The binder covers a patch of β-strands and adjoining loops on the mitochondrial oxaloacetate tautomerase FAHD1 from Trichinella, where a few nonpolar side chains lie among charged and polar ones.

The target sequence is: MTSDKIKQFYKYGRKIVAVVRNYREHAMEMGQGIPEKPIFFIKPSTAYVTEGLPICVIPKWCQKMQHEVELGVVIGKTAKQITNANAMDFVAGYCLALDMTARDLQEHAKANGQPWFISKGFDTSCPVSKFIDKMQIENPSSIELLCSVNGQVKQRGNTKQMIFTIPQLLAAVTEDVTMEEGDLLLTGTPSGVSTVKRGDVIECILGNEILRMKFEIA

The starting design is a 90-residue minibinder: NDGMEIEKLDLEDPDDDDKGGNGWDTEFYAVKRGDKIFLLTVYIASNGRNYQSLELLDPNVSEEESDEIVDENFKDVVEFYQKYRREQNQ

In silico complex, binder last:
């Protein structure tokens, strides 16, 4: 029986851990190399937004707001220094997520060796779907992700294209950072990121519509 | 025909190597409208829904200009494709 804390991870979860360039073709489109080890950043829980609200307010300072569709992994119990072999025991299930990115600010921060907290962590920068129990996805390591803007597909990928697998990501992050019940791990985005503007409608789909979510950019 | 012509292309989706049945079918079409040629990609989920992307085939146009042209034509091309699809099923 899945707890309310897990079903409402976007309400009660304490952190969102995300990974840098975990799809080969996304790394190529960014003109950047493939990391040798997972590189993580955090989005604060105030970044969460769910369907049914006018959402994804573009910060006034941002000229290049981009979507990043990702498979979200919801943690089911406290995970500290876990292994590849036992990592999936700590997963409660999944969601769709957008890792909304103020790309112009991120590029500036990269060039100047500065943190990505604002470019990745601004309010509404983590739109999420409802939770789905892990038993409802037979193979989370091979499932389609799709993101469209105003009806046109921009991103299409499959989690089999991930450089680091879910167990590898969980083992790497929990080496030094405890993941707790209701926390979210964002597993990376496929190629096709694009710039959005006010009035655009973003729709994301997992697999054969096992999950969908839709958001308007305000 | 709305001033458009469409031809299904015999192309393989480079990402369609999963024979396990969880992948989507992908179809490719060339769509001509005036002097513009578009690549229409249609993703077909097993539940029958389809999703489209459109690309302008013109190497002499900047990415920004190409995106504007695609945005201006996307709705019309998709409507034309849906009509074409229905006529093929008669």
């Amino acid at each position: 029986m899945t707890s309310d804390k897990i079903k409402q991870f976007y309400k009660y979860g304490r952190k969102i851990v995300a990974v840098v360039r975990n799809y080969r073709e996304h790394a190529m489109e960014m003109g950047q190399g493939i990391p040798e080890k997972p590189i993580f950043f955090i989005k604060p829980s105030t970044a969460y937004v769910t369907e049914g609200l006018p959402i994804c307010v573009i910060p006034k300072w941002c000229q290049k707001m981009q979507h990043e569709v990702e498979l979200g992994v919801v943690i089911g119990k406290t995970a500290k220094q876990i292994t590849n072999a036992n990592a999936m025991d700590f997963v409660a299930g999944y969601c769709l997520a957008l890792d909304m990115t103020a790309r112009d600010l991120q590029e500036h921060a990269k060039a100047n060796g500065q943190p990505w907290f604002i470019s990745k962590g601004f309010d509404t920068s983590c739109p999420v779907s409802k939770f789905i129990d892990k038993m409802q996805i037979e193979n989370p390591s091979s499932i389609e992700l799709l993101c469209s803007v105003n009806g046109q597909v921009k991103q299409r990928g499959n989690t089999k294209q991930m450089i680091f697998t879910i167990p590898q990501l969980l083992a790497a992050v929990t080496e030094d950072v405890t993941m707790e019940e209701g926390d979210l791990l964002l597993t990376g985005t496929p190629s096709g990121v694009s710039t959005v503007k006010r009035g655009d409608v973003i729709e994301c789909i997992l697999g054969n519509e096992i999950l969908r979510m839709k958001f308007e950019i305000a | 025909n709305d001033g458009m012509e469409i031809e299904k292309l015999d192309l393989e989706d480079p990402d369609d190597d999963d024979k396990g049945g969880n992948g989507w079918d992908t179809e490719f079409y060339a769509v001509k409208r005036g002097d513009k040629i578009f690549l229409l990609t249609v993703y077909i989920a097993s539940n029958g829904r389809n999703y489209q992307s459109l690309e302008l085939l013109d190497p002499n146009v900047s990415e920004e200009e190409s995106d504007e042209i695609v945005d201006e034509n996307f709705k019309d091309v998709v409507e034309f494709y849906q009509k074409y699809r229905r006529e093929q099923n008669q």

All structures and binding effects here are computed, and none has been measured. At the start, binder Gln52 in strand 4 pairs backbone to backbone with target Val153, while binder loops reach target Arg156, Lys160 and Asn208. Every mutation is in the binder, and each mutant is made from and compared with the working design, the best one so far.

What happens when Asn47 to Ser, in a loop that grazes target Asn208 and Glu209, is combined with Ser53 to Ala, where strand 4 rests on target Val153?

The modelled interaction gets stronger, and both mutations enter the working design. Ser47 hydrogen-bonds to target Glu209, and binder Ala45 settles against the same residue. Ala53 only brushes target Val153, and binder Trp24 loses its hydrogen bond to target Asn208. A closer fit around the glutamate may explain the gain, though neither mutation can be credited alone.

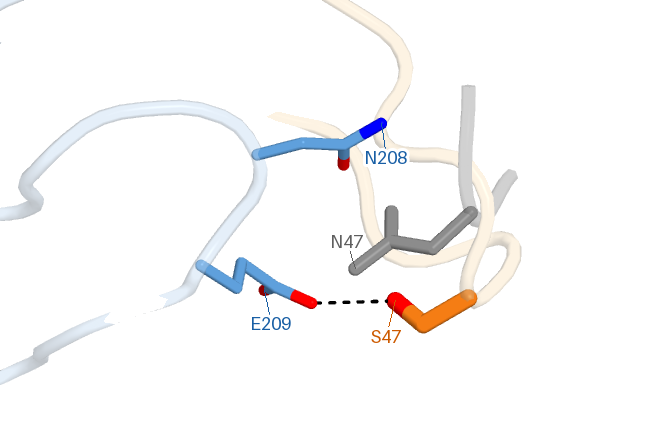
Asn47 to Ser is shown near target Asn208 and Glu209, with the old side chain gray, the new one orange and target residues blue. The close-ups each come from a single predicted structure, whose polar contacts are dashed; the text goes by what most predictions agree on, which may be fewer bonds.

How does Arg49 to Tyr fare, given that this strand 4 arginine forms a salt bridge with target Glu209 but lies near the like charge of target Arg212?

It is predicted to be severely damaging and is dropped. The mutant cannot be placed on the target with confidence, so its contacts are unknown. A bulky ring that forms no salt bridge probably suits this charged patch poorly.

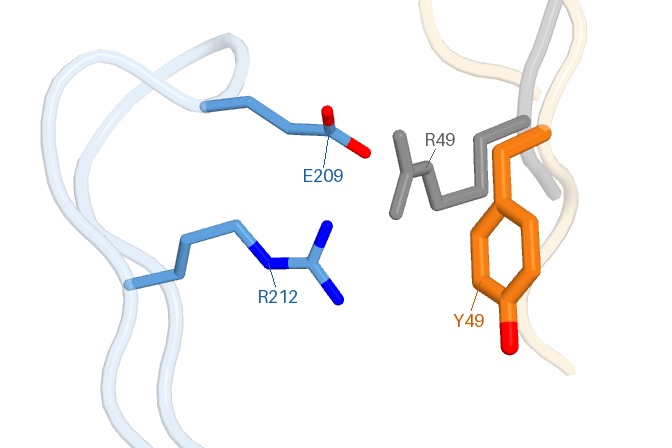
Arg49 to Tyr is shown with target Glu209 and Arg212.

Binder Ala45 in strand 3 leans on target Glu209, while binder Tyr51 in strand 4 hydrogen-bonds to it and covers target Ile205. What comes of Ala45 to Val with Tyr51 to Ile?

The modelled interaction gets much weaker, and the pair is set aside. The binder adopts a different pose, with Ile51 pairing its backbone with target Ile34 and Val45 finding no lasting partner. Losing the tyrosine's ring and hydroxyl could undo the original fit, as could crowding by valine.

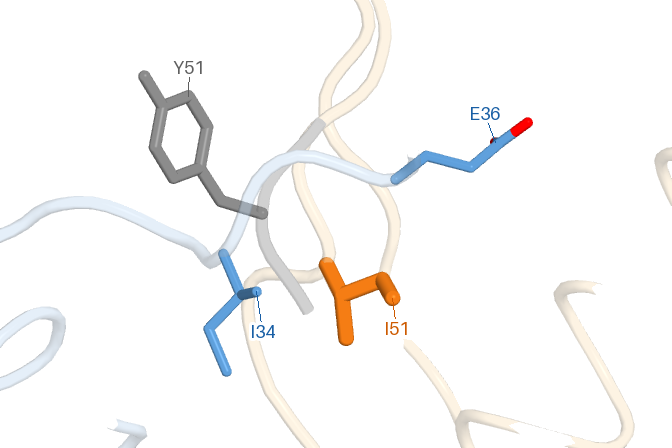
Tyr51 to Ile appears with target Ile34 and Glu36, the old binder laid onto the new pose.

Does Asp67 to Glu matter, at a helix 1 position with no stable target contact?

It is predicted to be tolerated, with little change, and the working design stays as it is. Glutamate makes no stable contact either, and presumably just holds the same charge a little farther out.

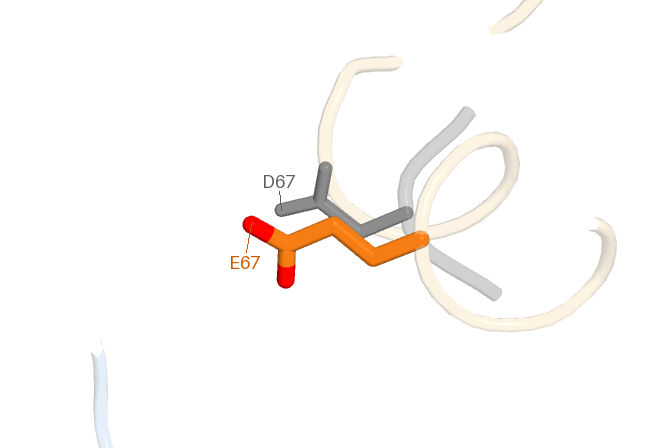
Asp67 to Glu is shown, with no target residue near enough to draw.

What about Thr41 to Ile, in strand 3, where the threonine also lacks a regular partner on the target?

This mutation is expected to hurt badly and is not kept. Ile41 gains no steady contact, but the pose shifts. Binder Ala45 and Ser47 lose hold of target Glu209, and binder Trp24 loses a hydrogen bond to the backbone of target Gly207. The effect seems indirect, and the contacts do not reveal why the binder moves.

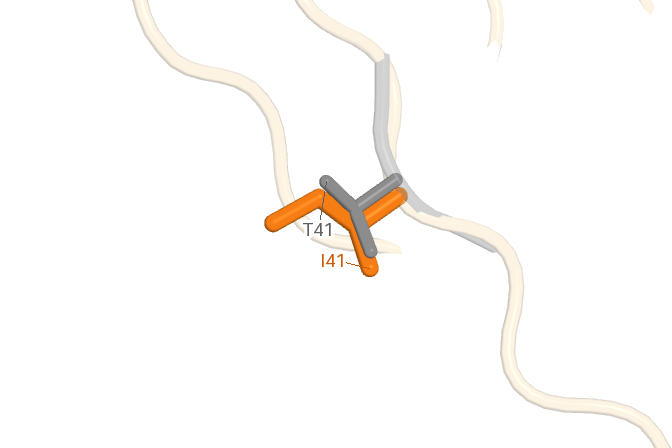
Thr41 to Ile is shown with the old binder laid onto the new pose and no target residue in range.

Binder Asp15 sits in a loop, just within reach of target Glu144, Arg156 and Gln161. What does Asp15 to Leu do?

It is predicted to be advantageous and joins the working design. Leu15 nestles against target Arg156, Gly157 and Gln161, although binder Trp24 gives up its hydrogen bond to the backbone of target Gly207. Arginine and glutamine have hydrocarbon stems beneath their polar tips, and these likely offer leucine a surface that aspartate uses poorly.

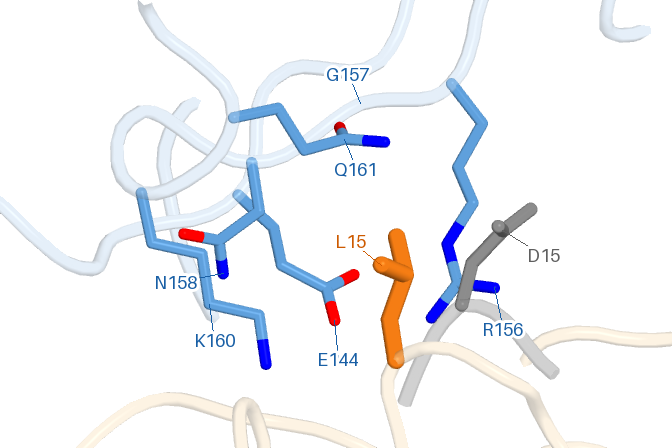
Asp15 to Leu is shown among target residues including Arg156, Gly157 and Gln161.

What is the effect of Ser46 to Asp, at a loop residue that hydrogen-bonds to target Asn208 through both backbone and side chain?

The modelled interaction holds about level, so serine stays. Asp46 makes the same kinds of hydrogen bond and also presses against the asparagine. Either small polar side chain appears able to do this job.

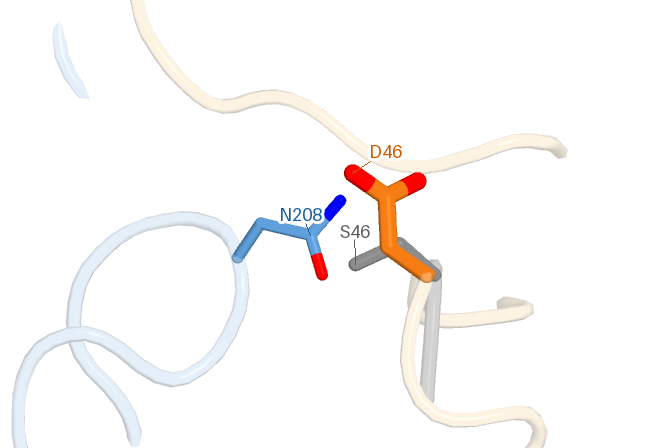
Ser46 to Asp is shown beside target Asn208.

The binder's loop residue Trp24 spreads across target Glu144, Leu146, Ile205 and Gly207, hydrogen-bonding to the glutamate. How does Trp24 to Leu turn out?

It is expected to help and is carried forward. Leu24 lies against target Asn208, and its backbone hydrogen-bonds to target Glu144. Binder Asn22 now pairs backbone to backbone with that glutamate, and binder Thr26 hydrogen-bonds to target Arg156. The smaller side chain may let the loop settle closer, trading broad coverage for well-placed hydrogen bonds.

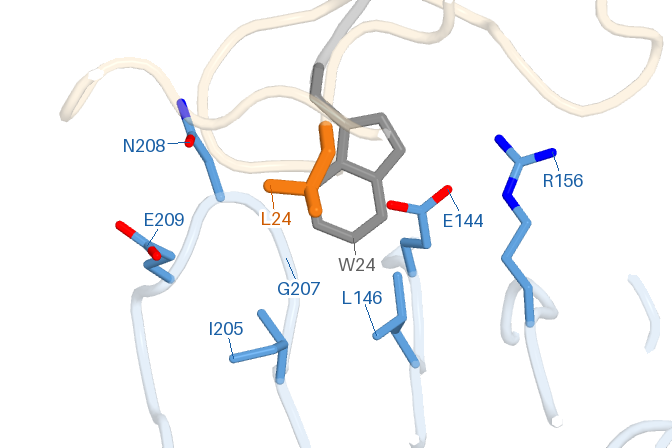
Trp24 to Leu is shown with target residues including Glu144, Leu146, Ile205 and Asn208.

What if Leu15 to Ala, at the loop's contact with target Arg156 and Gln161, accompanies Leu54 to Arg, where strand 4 skims target Gln152?

Together they are predicted to be highly damaging, and both leucines remain. No reliable pose emerges. Alanine may be too short to fill leucine's place, and the new arginine may disturb the strand, but the two effects cannot be separated.

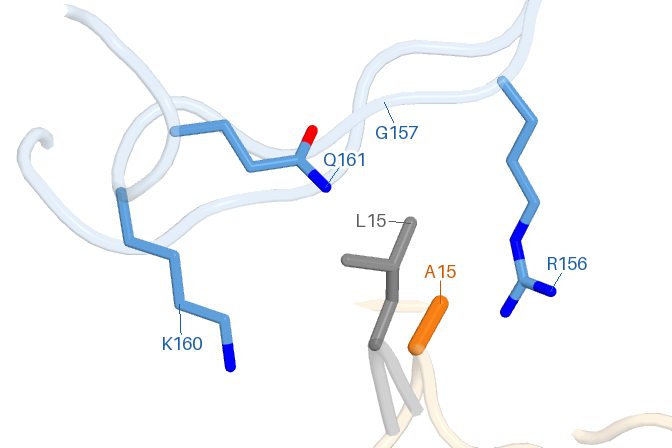
Leu15 to Ala is shown with target Arg156, Gly157, Lys160 and Gln161.

And how does Leu15 to Lys do alone, replacing the same contact with target Arg156 and Gln161?

The modelled interaction gets weaker, so leucine is retained. Lys15 forms a salt bridge with target Glu25 instead, and binder Thr26 loses its hydrogen bond to target Arg156. The lysine's charge plausibly steers it away from the arginine, and the new ion pair seems not to repay the lost packing.

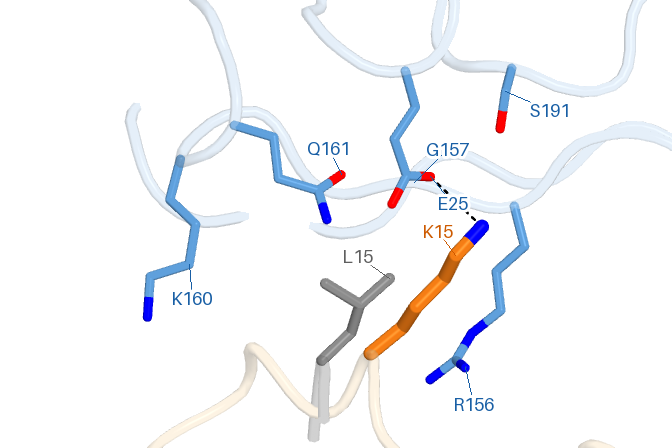
Leu15 to Lys is shown with target residues including Glu25, Arg156 and Gln161.

Binder Arg49 pairs with target Glu209 while resting against target Arg212. What follows when Arg49 to Asp reverses its charge?

The reversal is predicted to be tolerated, with no clear gain, and arginine stays. Asp49 forms a salt bridge with target Arg212 and sits against the like charge of target Glu209, while binder Tyr51 gains a hydrogen bond to that arginine. Because the target offers both signs here, either charge can apparently find a partner, an option tyrosine lacks.

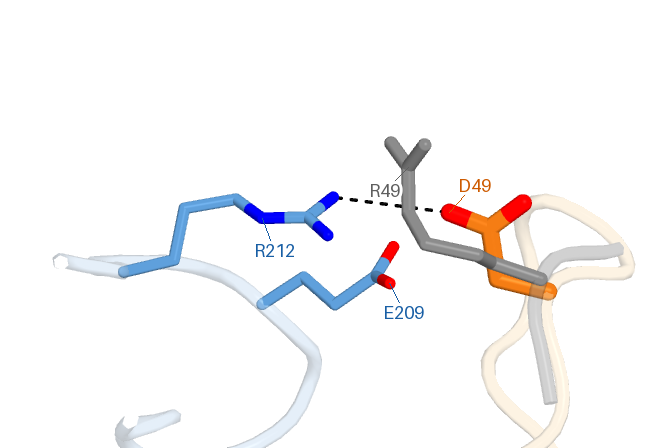
Arg49 to Asp is shown with target Glu209 and Arg212.

What does Asn22 to Asp bring, at the loop position whose backbone pairs with that of target Glu144?

The modelled interaction becomes far weaker, and the mutant is discarded. Asp22 touches target Ile143, and the backbone pairing is gone. The two side chains are nearly the same shape, so the likely problem is a negative charge added to an already acidic loop near a target glutamate.

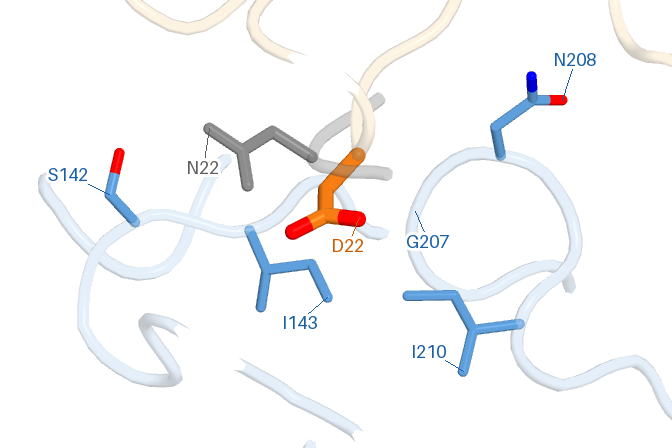
Asn22 to Asp is shown with target residues including Ser142, Ile143 and Asn208.

Binder Gly23 in the loop lightly contacts target Glu144, Gly207 and Asn208, and binder Thr26 in strand 2 hydrogen-bonds to target Arg156. How do Gly23 to Tyr and Thr26 to Trp fare together?

They are expected to hurt, and neither is adopted. Tyr23 lies on target Glu144 and makes a backbone hydrogen bond to target Asn208, but Trp26 has no lasting contact. Binder Leu24 and Tyr51 gain packing against target Ile205 and Leu146, respectively. Meanwhile target Glu144 loses its pairing with binder Asn22 and ends up near the like charge of binder Asp13. The added packing probably fails to offset these polar costs.

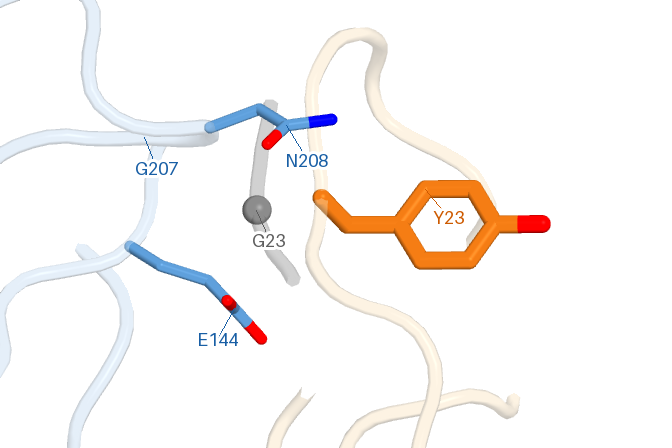
Gly23 to Tyr is shown with target Glu144, Gly207 and Asn208.

What happens when Asp13 to Glu lengthens the loop side chain that forms a salt bridge with target Arg156?

The mutation is predicted to be damaging and is left out. Glu13 keeps the bridge and lies along the arginine, and binder Tyr51 gains contact with target Leu146. However, binder Thr26 loses its bond to that arginine, and binder Asn22 switches its backbone pairing from target Glu144 to target Asn208. One extra methylene seems enough to displace the loop.

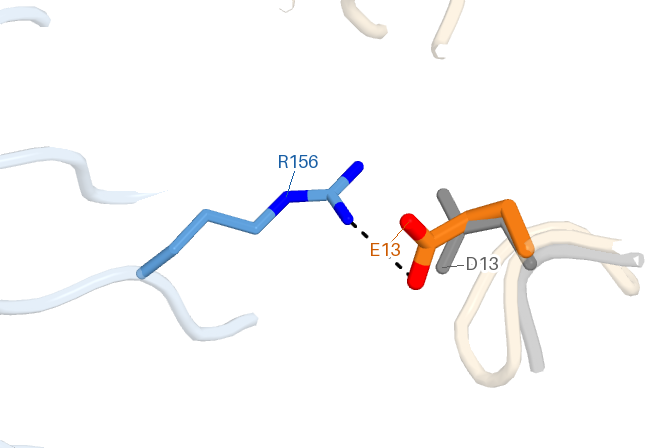
Asp13 to Glu is shown beside target Arg156.

What results from Ala53 to Trp in strand 4 with Val70 to Thr in helix 1, where the old residues just reach target Val153 and Gln152, respectively?

The pair is expected to hurt greatly, and the working design is unchanged. Neither new residue holds a target contact. Binder Leu15 parts from target Gln161, binder Ser46 loses a hydrogen bond to target Asn208, and binder Tyr51 no longer rests on target Glu209. Tryptophan may be too large beside the paired strands, though threonine could also unsettle the helix.

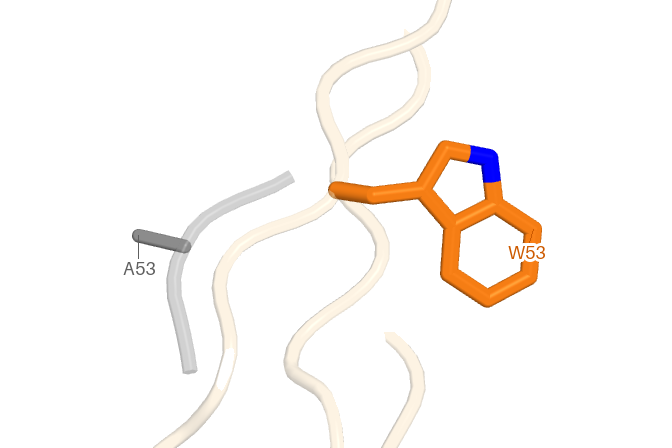
Ala53 to Trp is shown with the old binder laid onto the new pose and no target residue close enough to draw.

The best design overall carries Asp15 to Leu, Trp24 to Leu, Asn47 to Ser and Ser53 to Ala. Its modelled interaction is far stronger than that of the start, and its interface is predicted with confidence.

Its sequence is: NDGMEIEKLDLEDPLDDDKGGNGLDTEFYAVKRGDKIFLLTVYIASSGRNYQALELLDPNVSEEESDEIVDENFKDVVEFYQKYRREQNQ

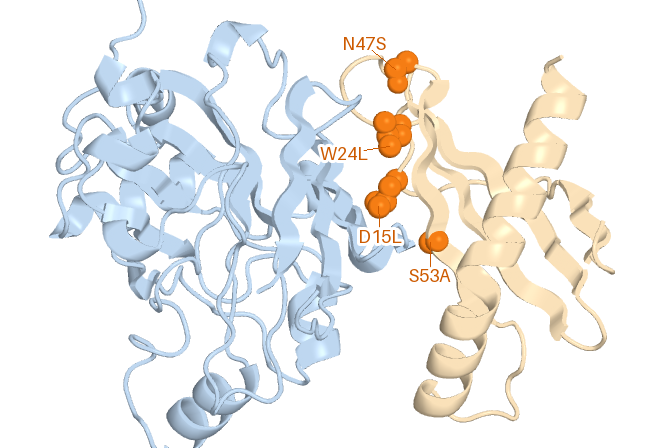
The whole final complex shows the target in pale blue and the binder in pale orange, with side chains that differ from the start as orange spheres.

What, then, does this target want from a binder?

The predictions favor a strand paired with target Val153 through binder Gln52, with aromatic side chains around it: binder Tyr43 on target Leu146, Val153 and Arg156, binder Tyr51 on target Ile205 and Glu209, and binder Phe74 on target Gly151 and Gln152. Near target Asn208, Glu209 and Arg212, they favor small residues at binder positions 45 to 47, polar at 46 and 47, and a charge of either sign at 49. Target Arg156 is best served by the binder's short acidic Asp13, nonpolar Leu15 and hydroxyl-bearing Thr26, and target Glu144 by backbone bonds from the binder's neutral Asn22 and medium-sized Leu24.

On the binder, the predictions argue against a charge at 15, an acid at 22, a longer acid at 13, tyrosine at 49 and isoleucine at 41. Added bulk at 23, 26, 45 or 53 and loss of Tyr51 also look unfavorable, though that evidence comes only from paired mutations.